Biochemist: The target is large ribosomal subunit protein uL29 from Nitrososphaerota, or possibly one domain of it: MVREVRELREKSVDELRAELDTARIELRNLIIKLSMAGQGENTASIRNLKRRIARISTILKEKELEKK

The starting binder is a nanobody: QVQLQESGGGLVQAGGSLRLSCAVSGSTFNIDFMDWYRQAPGKQRELVASLISSGRTYYADSVKGRFTITRDNAKNTVYLQMNSLKPEDTAVYYCHALKRSGSSYYNYINYWGQGTQVTVSS

A model of the two together, with the target as the first chain:
């Protein structure tokens, strides 16, 4: 957690935006598979993606505020 | 609650155009994705176009350049403009929304419309 946040803070805004887009698309795809199949999905993967999206979003907002 | 209702499907000749509409009723707050999916007989439902809340759009390679997803906020309606239609585009088209529950990124709710049939004849 602390190490992941530190590594994310070292990344550029462009790198963070790309990772955010990728993670959001992956999360949407996993959620759809779960809703259609009913089960067989890895709920830990969904939880980890949700957590990662939240961290990237927070750090990206902080970096955008620093540029102002 | 969110409800989605598709319209605009029908029969069209190859090379023709259709515009699908998805009327959105209920609370649209925290909708992260508005999407169009399609499902042909005997195939899995596949993503066609996506409008992310950031304003970015995504299209499946098979429809890129031919289909356009847009939103009219005043009408709470999402559109799929389909041009240069091919027989391979024949499918039931579904509107989909992914909404966050509250402000948390941890709780998502799927909303699906009933689907509208698009048939493209050669």
């Amino acid at each position: 957690m602390v190490r992941e946040v530190r590594e994310l803070r070292e990344k550029s805004v462009d790198e963070l935006r790309a990772e955010l887009d990728t993670a959001r698309i992956e999360l949407r795809n996993l959620i759809i598979k779960l809703s259609m199949a009913g089960q067989g999905e890895n709920t830990a993967s969904i939880r980890n993606l949700k957590r990662r999206i939240a961290r990237i979003s927070t750090i990206l907002k902080e970096k955008e505020l620093e540029k102002k | 609650q969110v409800q989605l209702q598709e319209s605009g499907g029908g029969l069209v000749q190859a090379g023709g155009s259709l515009r699908l509409s998805c009327a959105v009723s209920g609370s649209t707050f925290n909708i992260d994705f508005m999407d169009w999916y399609r499902q042909a007989p005997g195939k899995q439902r596949e993503l066609v176009a996506s409008l992310i809340s950031s304003g970015r759009t995504y299209y499946a390679d098979s429809v890129k350049g031919r289909f356009t997803i847009t939103r009219d906020n005043a009408k709470n309606t999402v559109y799929l403009q389909m041009n240069s239609l091919k027989p391979e585009d024949t499918a039931v088209y579904y509107c989909h929304a992914l909404k966050r529950s509250g402000s948390s990124y941890y709780n998502y709710i799927n909303y699906w419309g009933q689907g509208t049939q698009v048939t493209v004849s050669s």

How does it sit?

Structural biologist: All structures and outcomes here come from a prediction model, so real binding may differ. Numbering is sequential along each chain, with no antibody scheme.

The nanobody lies against a helical surface. Its Asp35 forms a salt bridge with target Arg28, Ser50 hydrogen-bonds to that arginine, and Phe33, Leu47 and Leu98 pack against it. Binder Ser53 hydrogen-bonds to target Arg24. Framework Tyr37 and Trp112, with CDR3 His96, cover target Ile32, while the backbone of binder Tyr106 hydrogen-bonds to target Lys50.

Biochemist: What happens with Phe33 to Glu in CDR1, together with Arg56 to Leu in CDR2?

Structural biologist: The pair is predicted to weaken binding. Phe33 rests against target Arg24 and Arg28, whereas Arg56 only grazes target Asp21. The variant has no reliable pose. Glutamate may be a poor replacement for the ring's broad surface, but either substitution could be responsible.

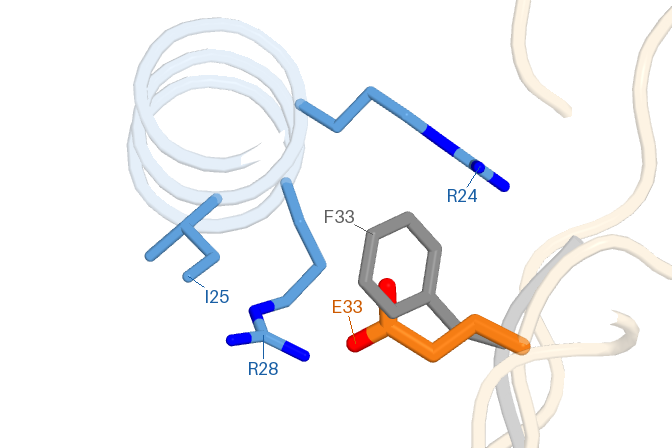
Phe33 to Glu, overlaid on the earlier pose near target Arg24, Ile25 and Arg28, with the old side chain gray, the new one orange and target residues blue. Here and below, any dashes link polar atoms that lie close in one sampled model; a bond that most other predictions lack is treated as absent in the text.

Biochemist: And Ser53 to Thr, in CDR2?

Structural biologist: That is predicted to be damaging. Serine hydrogen-bonds to target Arg24, and with threonine the binder's placement becomes uncertain. The hydroxyl remains, so perhaps the added methyl crowds the site or alters the loop.

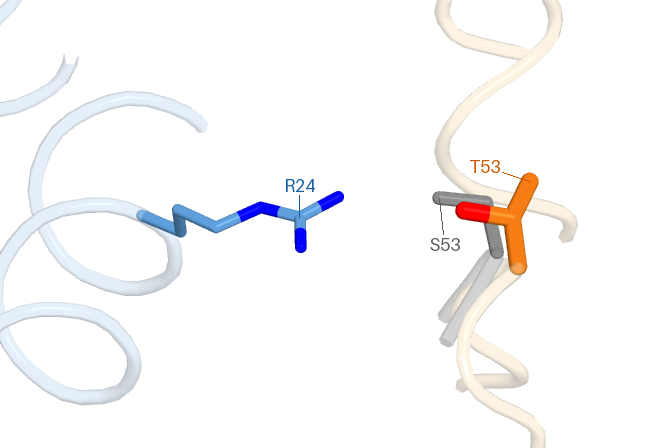
Ser53 to Thr, overlaid on the earlier pose beside target Arg24.

Biochemist: What about Asp35 to Tyr, in CDR1?

Structural biologist: Weaker binding is predicted. Tyrosine cannot make aspartate's salt bridge with target Arg28, and no dependable pose emerges. Losing the negative charge is a likely cause, and the bulk may contribute.

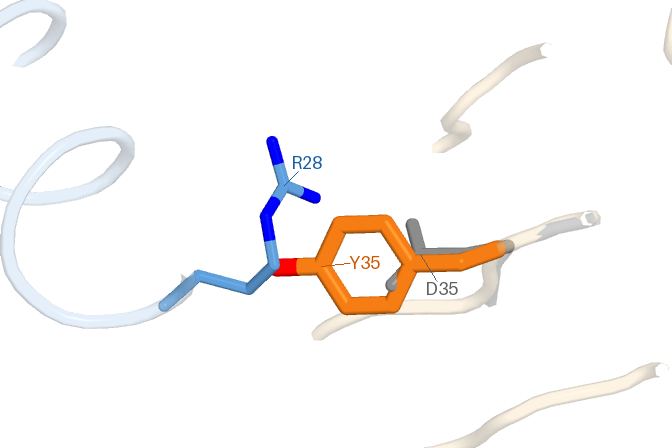
Asp35 to Tyr, overlaid on the earlier pose beside target Arg28.

Biochemist: Suppose CDR3 takes both Tyr105 to Glu and Tyr108 to His.

Structural biologist: Together they are predicted to strengthen binding. Position 105 trades packing on target Ile53 for a salt bridge with target Arg24. At 108, tyrosine lies against target Leu27 and Ile31. Histidine keeps Ile31 and reaches Glu41 in a target loop, packing against it and hydrogen-bonding, including through the backbone. Both substitutions add plausible polar pairings, so neither gets sole credit. This becomes the best design so far.

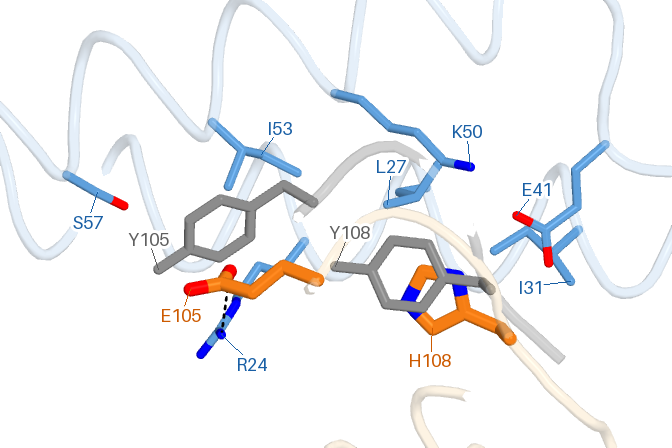
Tyr105 to Glu and Tyr108 to His, with target residues including Arg24, Leu27, Ile31, Glu41 and Ile53.

Biochemist: From there, how does Leu98 to Ile in CDR3 fare?

Structural biologist: The substitution is predicted to be damaging. Leucine fits against target Arg28 and Ile31, while the isoleucine variant cannot be placed with confidence. The two are equally large and similarly hydrophobic, which suggests that branching next to the backbone suits this spot poorly.

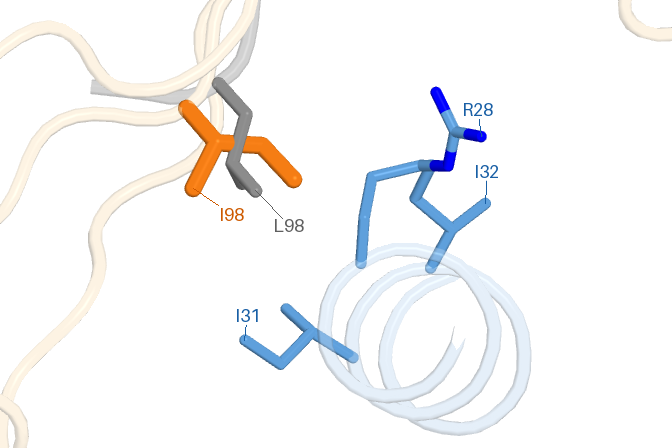
Leu98 to Ile, near target Arg28, Ile31 and Ile32.

Biochemist: And Ile52 to Leu, in CDR2?

Structural biologist: That is predicted to be advantageous. The side chain's packing shifts from target Ile25 to Asp21, and neighbouring binder Ser53 regains its hydrogen bond to target Arg24, which had lapsed in the previous best design. Leucine's shape may let the loop settle better. It joins Glu105 and His108 in the best design so far.

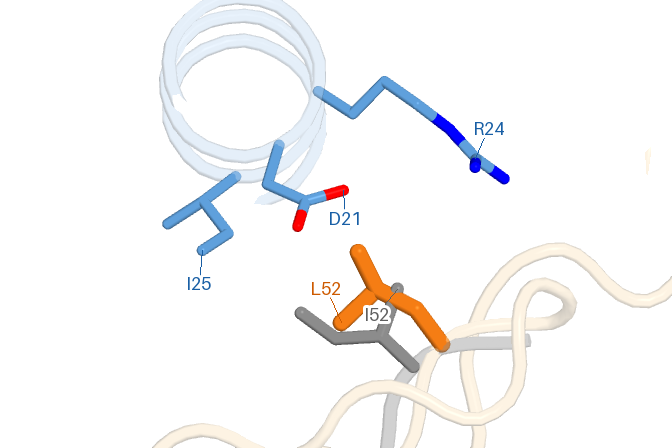
Ile52 to Leu, near target Asp21, Arg24 and Ile25.

Biochemist: What does Ser50 to Tyr do in the same loop?

Structural biologist: It is predicted to weaken binding sharply. The small serine hydrogen-bonds to target Arg28, and with tyrosine there is no trustworthy pose. A large ring probably cannot fit among the binder residues surrounding that arginine.

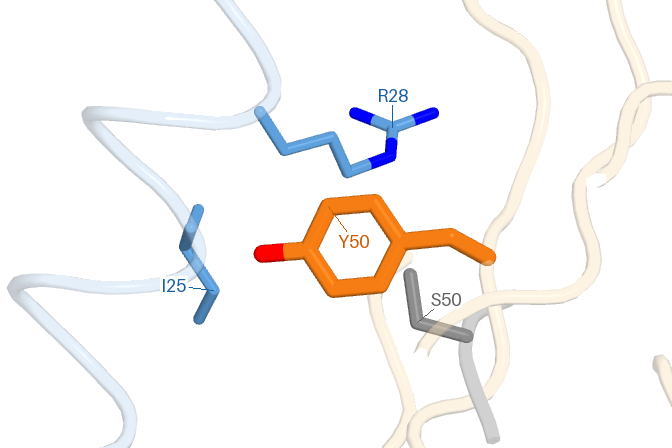
Ser50 to Tyr, near target Ile25 and Arg28.

Biochemist: How about Ser53 to Lys?

Structural biologist: The prediction is weaker binding. The hydrogen bond to target Arg24 disappears, and lysine finds no lasting partner. Binder Arg56 gains packing on target Asp21, but binder Asp32 loses a salt bridge with Arg24, and His108 its hydrogen bonds to target Glu41. Charge repulsion from Arg24 may contribute, though neutral threonine also fares poorly, so serine's small size may matter too.

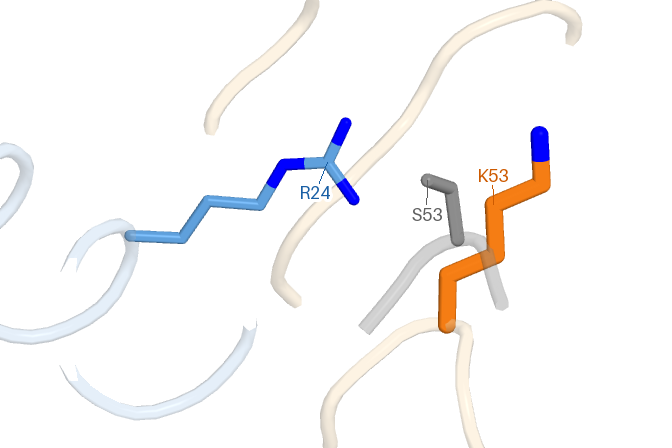
Ser53 to Lys, beside target Arg24.

Biochemist: And next door, Ser54 to Tyr?

Structural biologist: It is predicted to be damaging. Serine only brushes target Asp21, whereas tyrosine packs against target Arg17, and binder Arg56 gains a hydrogen bond to the Arg17 backbone. These added contacts do not explain the result.

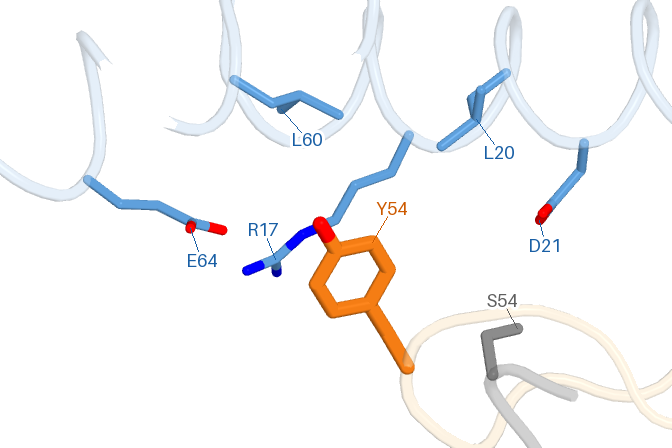
Ser54 to Tyr, with target residues including Arg17, Leu20 and Asp21.

Biochemist: What if Asp32 to Glu in CDR1 comes with His108 to Phe?

Structural biologist: This combination is predicted to weaken binding. Glu32 keeps aspartate's salt bridge with target Arg24. Phe108 lies against target Leu27 and Ile31 but gives up histidine's contacts with Glu41, and binder Ser53 loses its hydrogen bond to Arg24. The lost polar contacts could be the cause, though this variant alone cannot separate the substitutions.

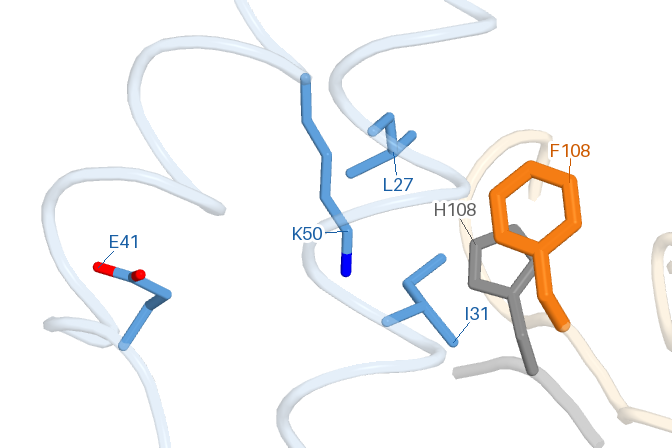
His108 to Phe, near target Leu27, Ile31, Glu41 and Lys50.

Biochemist: And Asp32 to Glu by itself?

Structural biologist: Alone, it is predicted to strengthen binding greatly. The salt bridge with target Arg24 fades to a glancing contact, while binder Asn107 gains packing on target Glu41. Those changes hardly explain so large a gain. The comparison does implicate Phe108 in the previous variant, probably because its ring cannot hydrogen-bond to Glu41. Glu32 is carried into the best design so far.

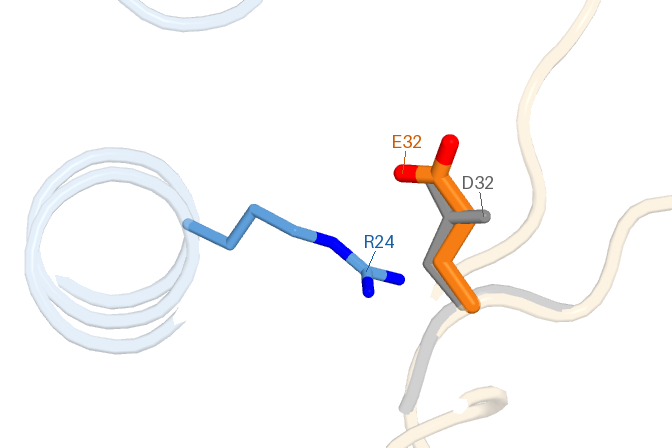
Asp32 to Glu, beside target Arg24.

Biochemist: How does that design take Asp35 to Ser plus Leu98 to Ile?

Structural biologist: The pair is predicted to be severely damaging. Serine removes the salt bridge with target Arg28, isoleucine replaces the leucine lying against Arg28 and Ile31, and the pose becomes uncertain. Ile98 was already unfavorable alone, so serine's share is unclear.

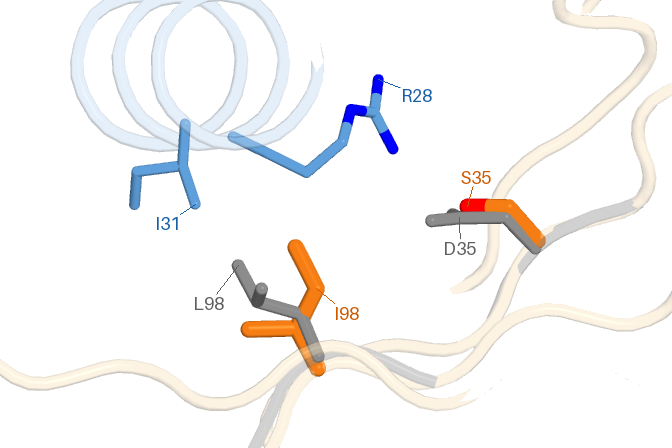
Asp35 to Ser and Leu98 to Ile, overlaid on the earlier pose near target Arg28 and Ile31.

Biochemist: What about Ser54 to Thr with Tyr106 to Leu?

Structural biologist: Much weaker binding is predicted. Thr54, like serine, just skims target Asp21 and Arg24. Leu106 keeps the backbone hydrogen bond to target Lys50 but loses tyrosine's packing there. Binder Asp35 and His96 gain packing on target Arg28, yet Asn107 and His108 lose packing on target Glu41, and one of His108's hydrogen bonds to it goes too. The tyrosine ring may brace CDR3, although Thr54 cannot be ruled out.

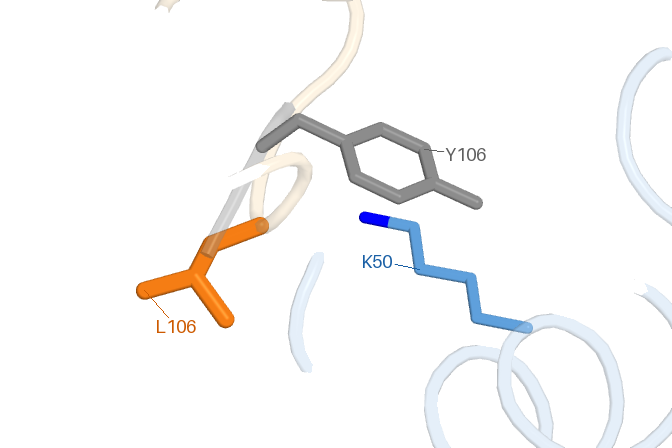
Tyr106 to Leu, beside target Lys50.

Biochemist: And Leu52 to Ser?

Structural biologist: That is predicted to weaken binding substantially. Leucine rests on target Asp21, and the serine variant has no well-defined placement. A small polar side chain probably leaves that packing space unfilled.

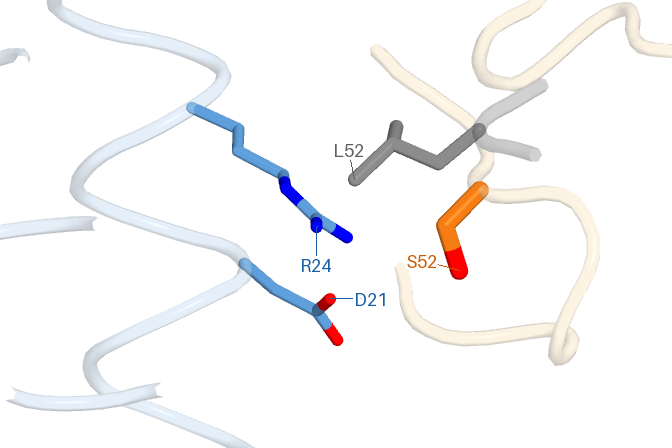
Leu52 to Ser, near target Asp21 and Arg24.

Biochemist: What of Leu52 to Gln, paired with Ser53 to Thr?

Structural biologist: Together they are predicted to be very damaging. Neither the packing on target Asp21 nor the hydrogen bond to target Arg24 can be confirmed, because the pose is unreliable. Glutamine is nearer leucine's size but polar. Since Thr53 was unfavorable alone, glutamine's own effect is unresolved.

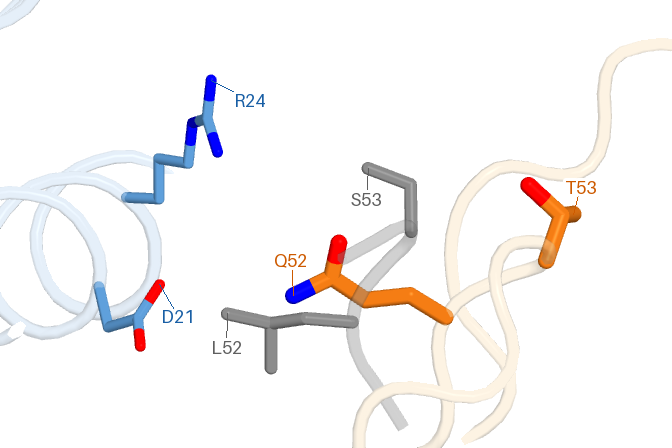
Leu52 to Gln and Ser53 to Thr, near target Asp21 and Arg24.

Biochemist: How does Leu52 to Asp fare?

Structural biologist: A large loss of binding is predicted, with no convincing pose. Aspartate would put a negative charge where leucine meets target Asp21, so repulsion may compound the loss of nonpolar surface.

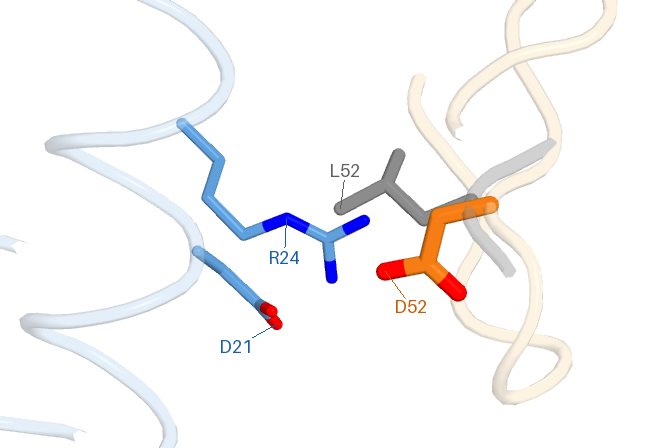
Leu52 to Asp, overlaid on the earlier pose near target Asp21 and Arg24.

Biochemist: And Asp35 to Lys?

Structural biologist: It is predicted to weaken binding severely. A positive side chain replaces the salt-bridge partner of target Arg28, and the binder has no settled position. Every replacement tried here removes the negative charge, which suggests that the pairing matters.

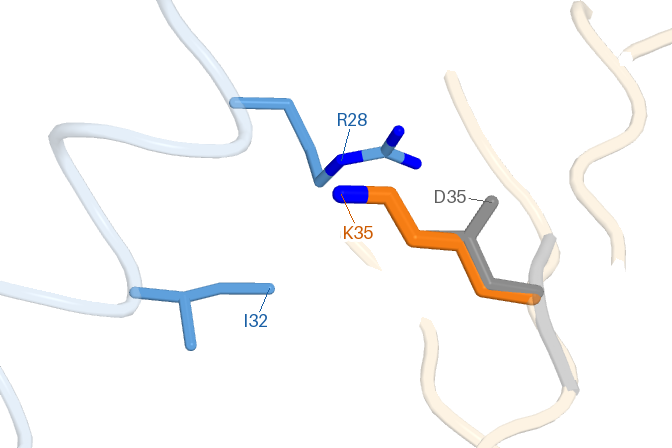
Asp35 to Lys, overlaid on the earlier pose near target Arg28 and Ile32.

Biochemist: What happens with Leu52 to His?

Structural biologist: Histidine is predicted to be highly damaging. It could in principle pair with target Asp21, which leucine only packs against, but no credible pose appears. Given the other variants at 52, a nonpolar side chain of leucine's shape seems to matter more than a polar partner for Asp21.

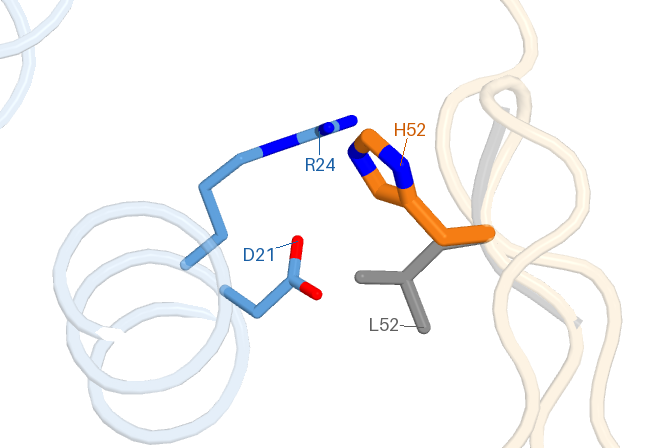
Leu52 to His, near target Asp21 and Arg24.

Biochemist: And Ser103 to Gly, in CDR3?

Structural biologist: That is predicted to be tolerated, with essentially no change. Neither residue makes a persistent contact with the target, which probably explains it. Serine stays.

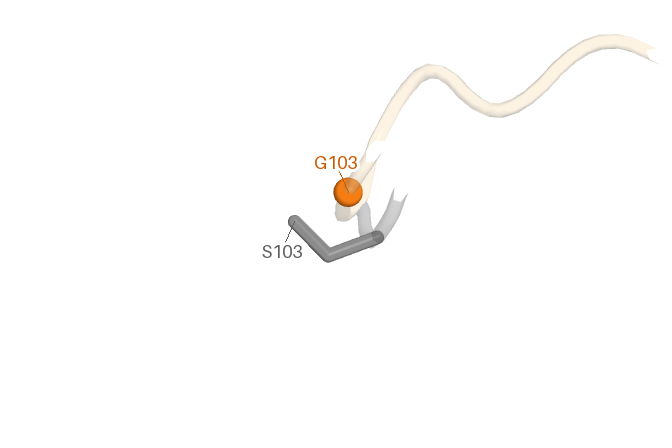
Ser103 to Gly, with no target residue close enough to draw.

Biochemist: Which design is best overall?

Structural biologist: The one carrying Asp32 to Glu, Ile52 to Leu, Tyr105 to Glu and Tyr108 to His. It has a confidently modelled interface and is predicted to bind far more strongly than the starting nanobody: QVQLQESGGGLVQAGGSLRLSCAVSGSTFNIEFMDWYRQAPGKQRELVASLLSSGRTYYADSVKGRFTITRDNAKNTVYLQMNSLKPEDTAVYYCHALKRSGSSEYNHINYWGQGTQVTVSS

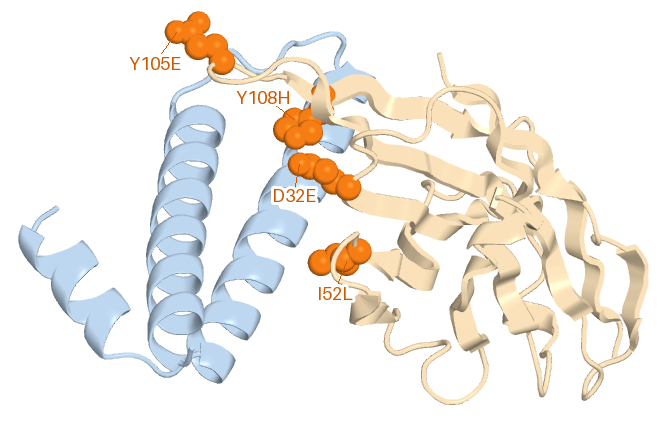
The final complex, with the target pale blue, the binder pale orange and the side chains that differ from the start as orange spheres.

Biochemist: So what does this target want from a binder?

Structural biologist: The predictions favor a close fit around target Arg28, with a negative Asp35, a small hydrogen-bonding Ser50, and packing from Phe33, Leu47 and Leu98. Binder Tyr37, His96 and Trp112 cover target Ile32, though none was varied.

In CDR2, they favor nonpolar Leu52 against target Asp21, which binder Arg56 and Tyr58 also engage, and small Ser53 hydrogen-bonding to target Arg24. In CDR3, they favor His108, whose polar ring suits target Ile31 and Glu41, and retaining Tyr106 against target Lys50. Glu32 is strongly preferred to aspartate for unclear reasons. Glu105 arrived with His108 and has no steady contact in the final model, so its own value is uncertain.

The changes they disfavor are removing the negative charge at binder position 35, bulk at 50, 53 or 54, polar residues at 52, isoleucine at 98 and phenylalanine at 108.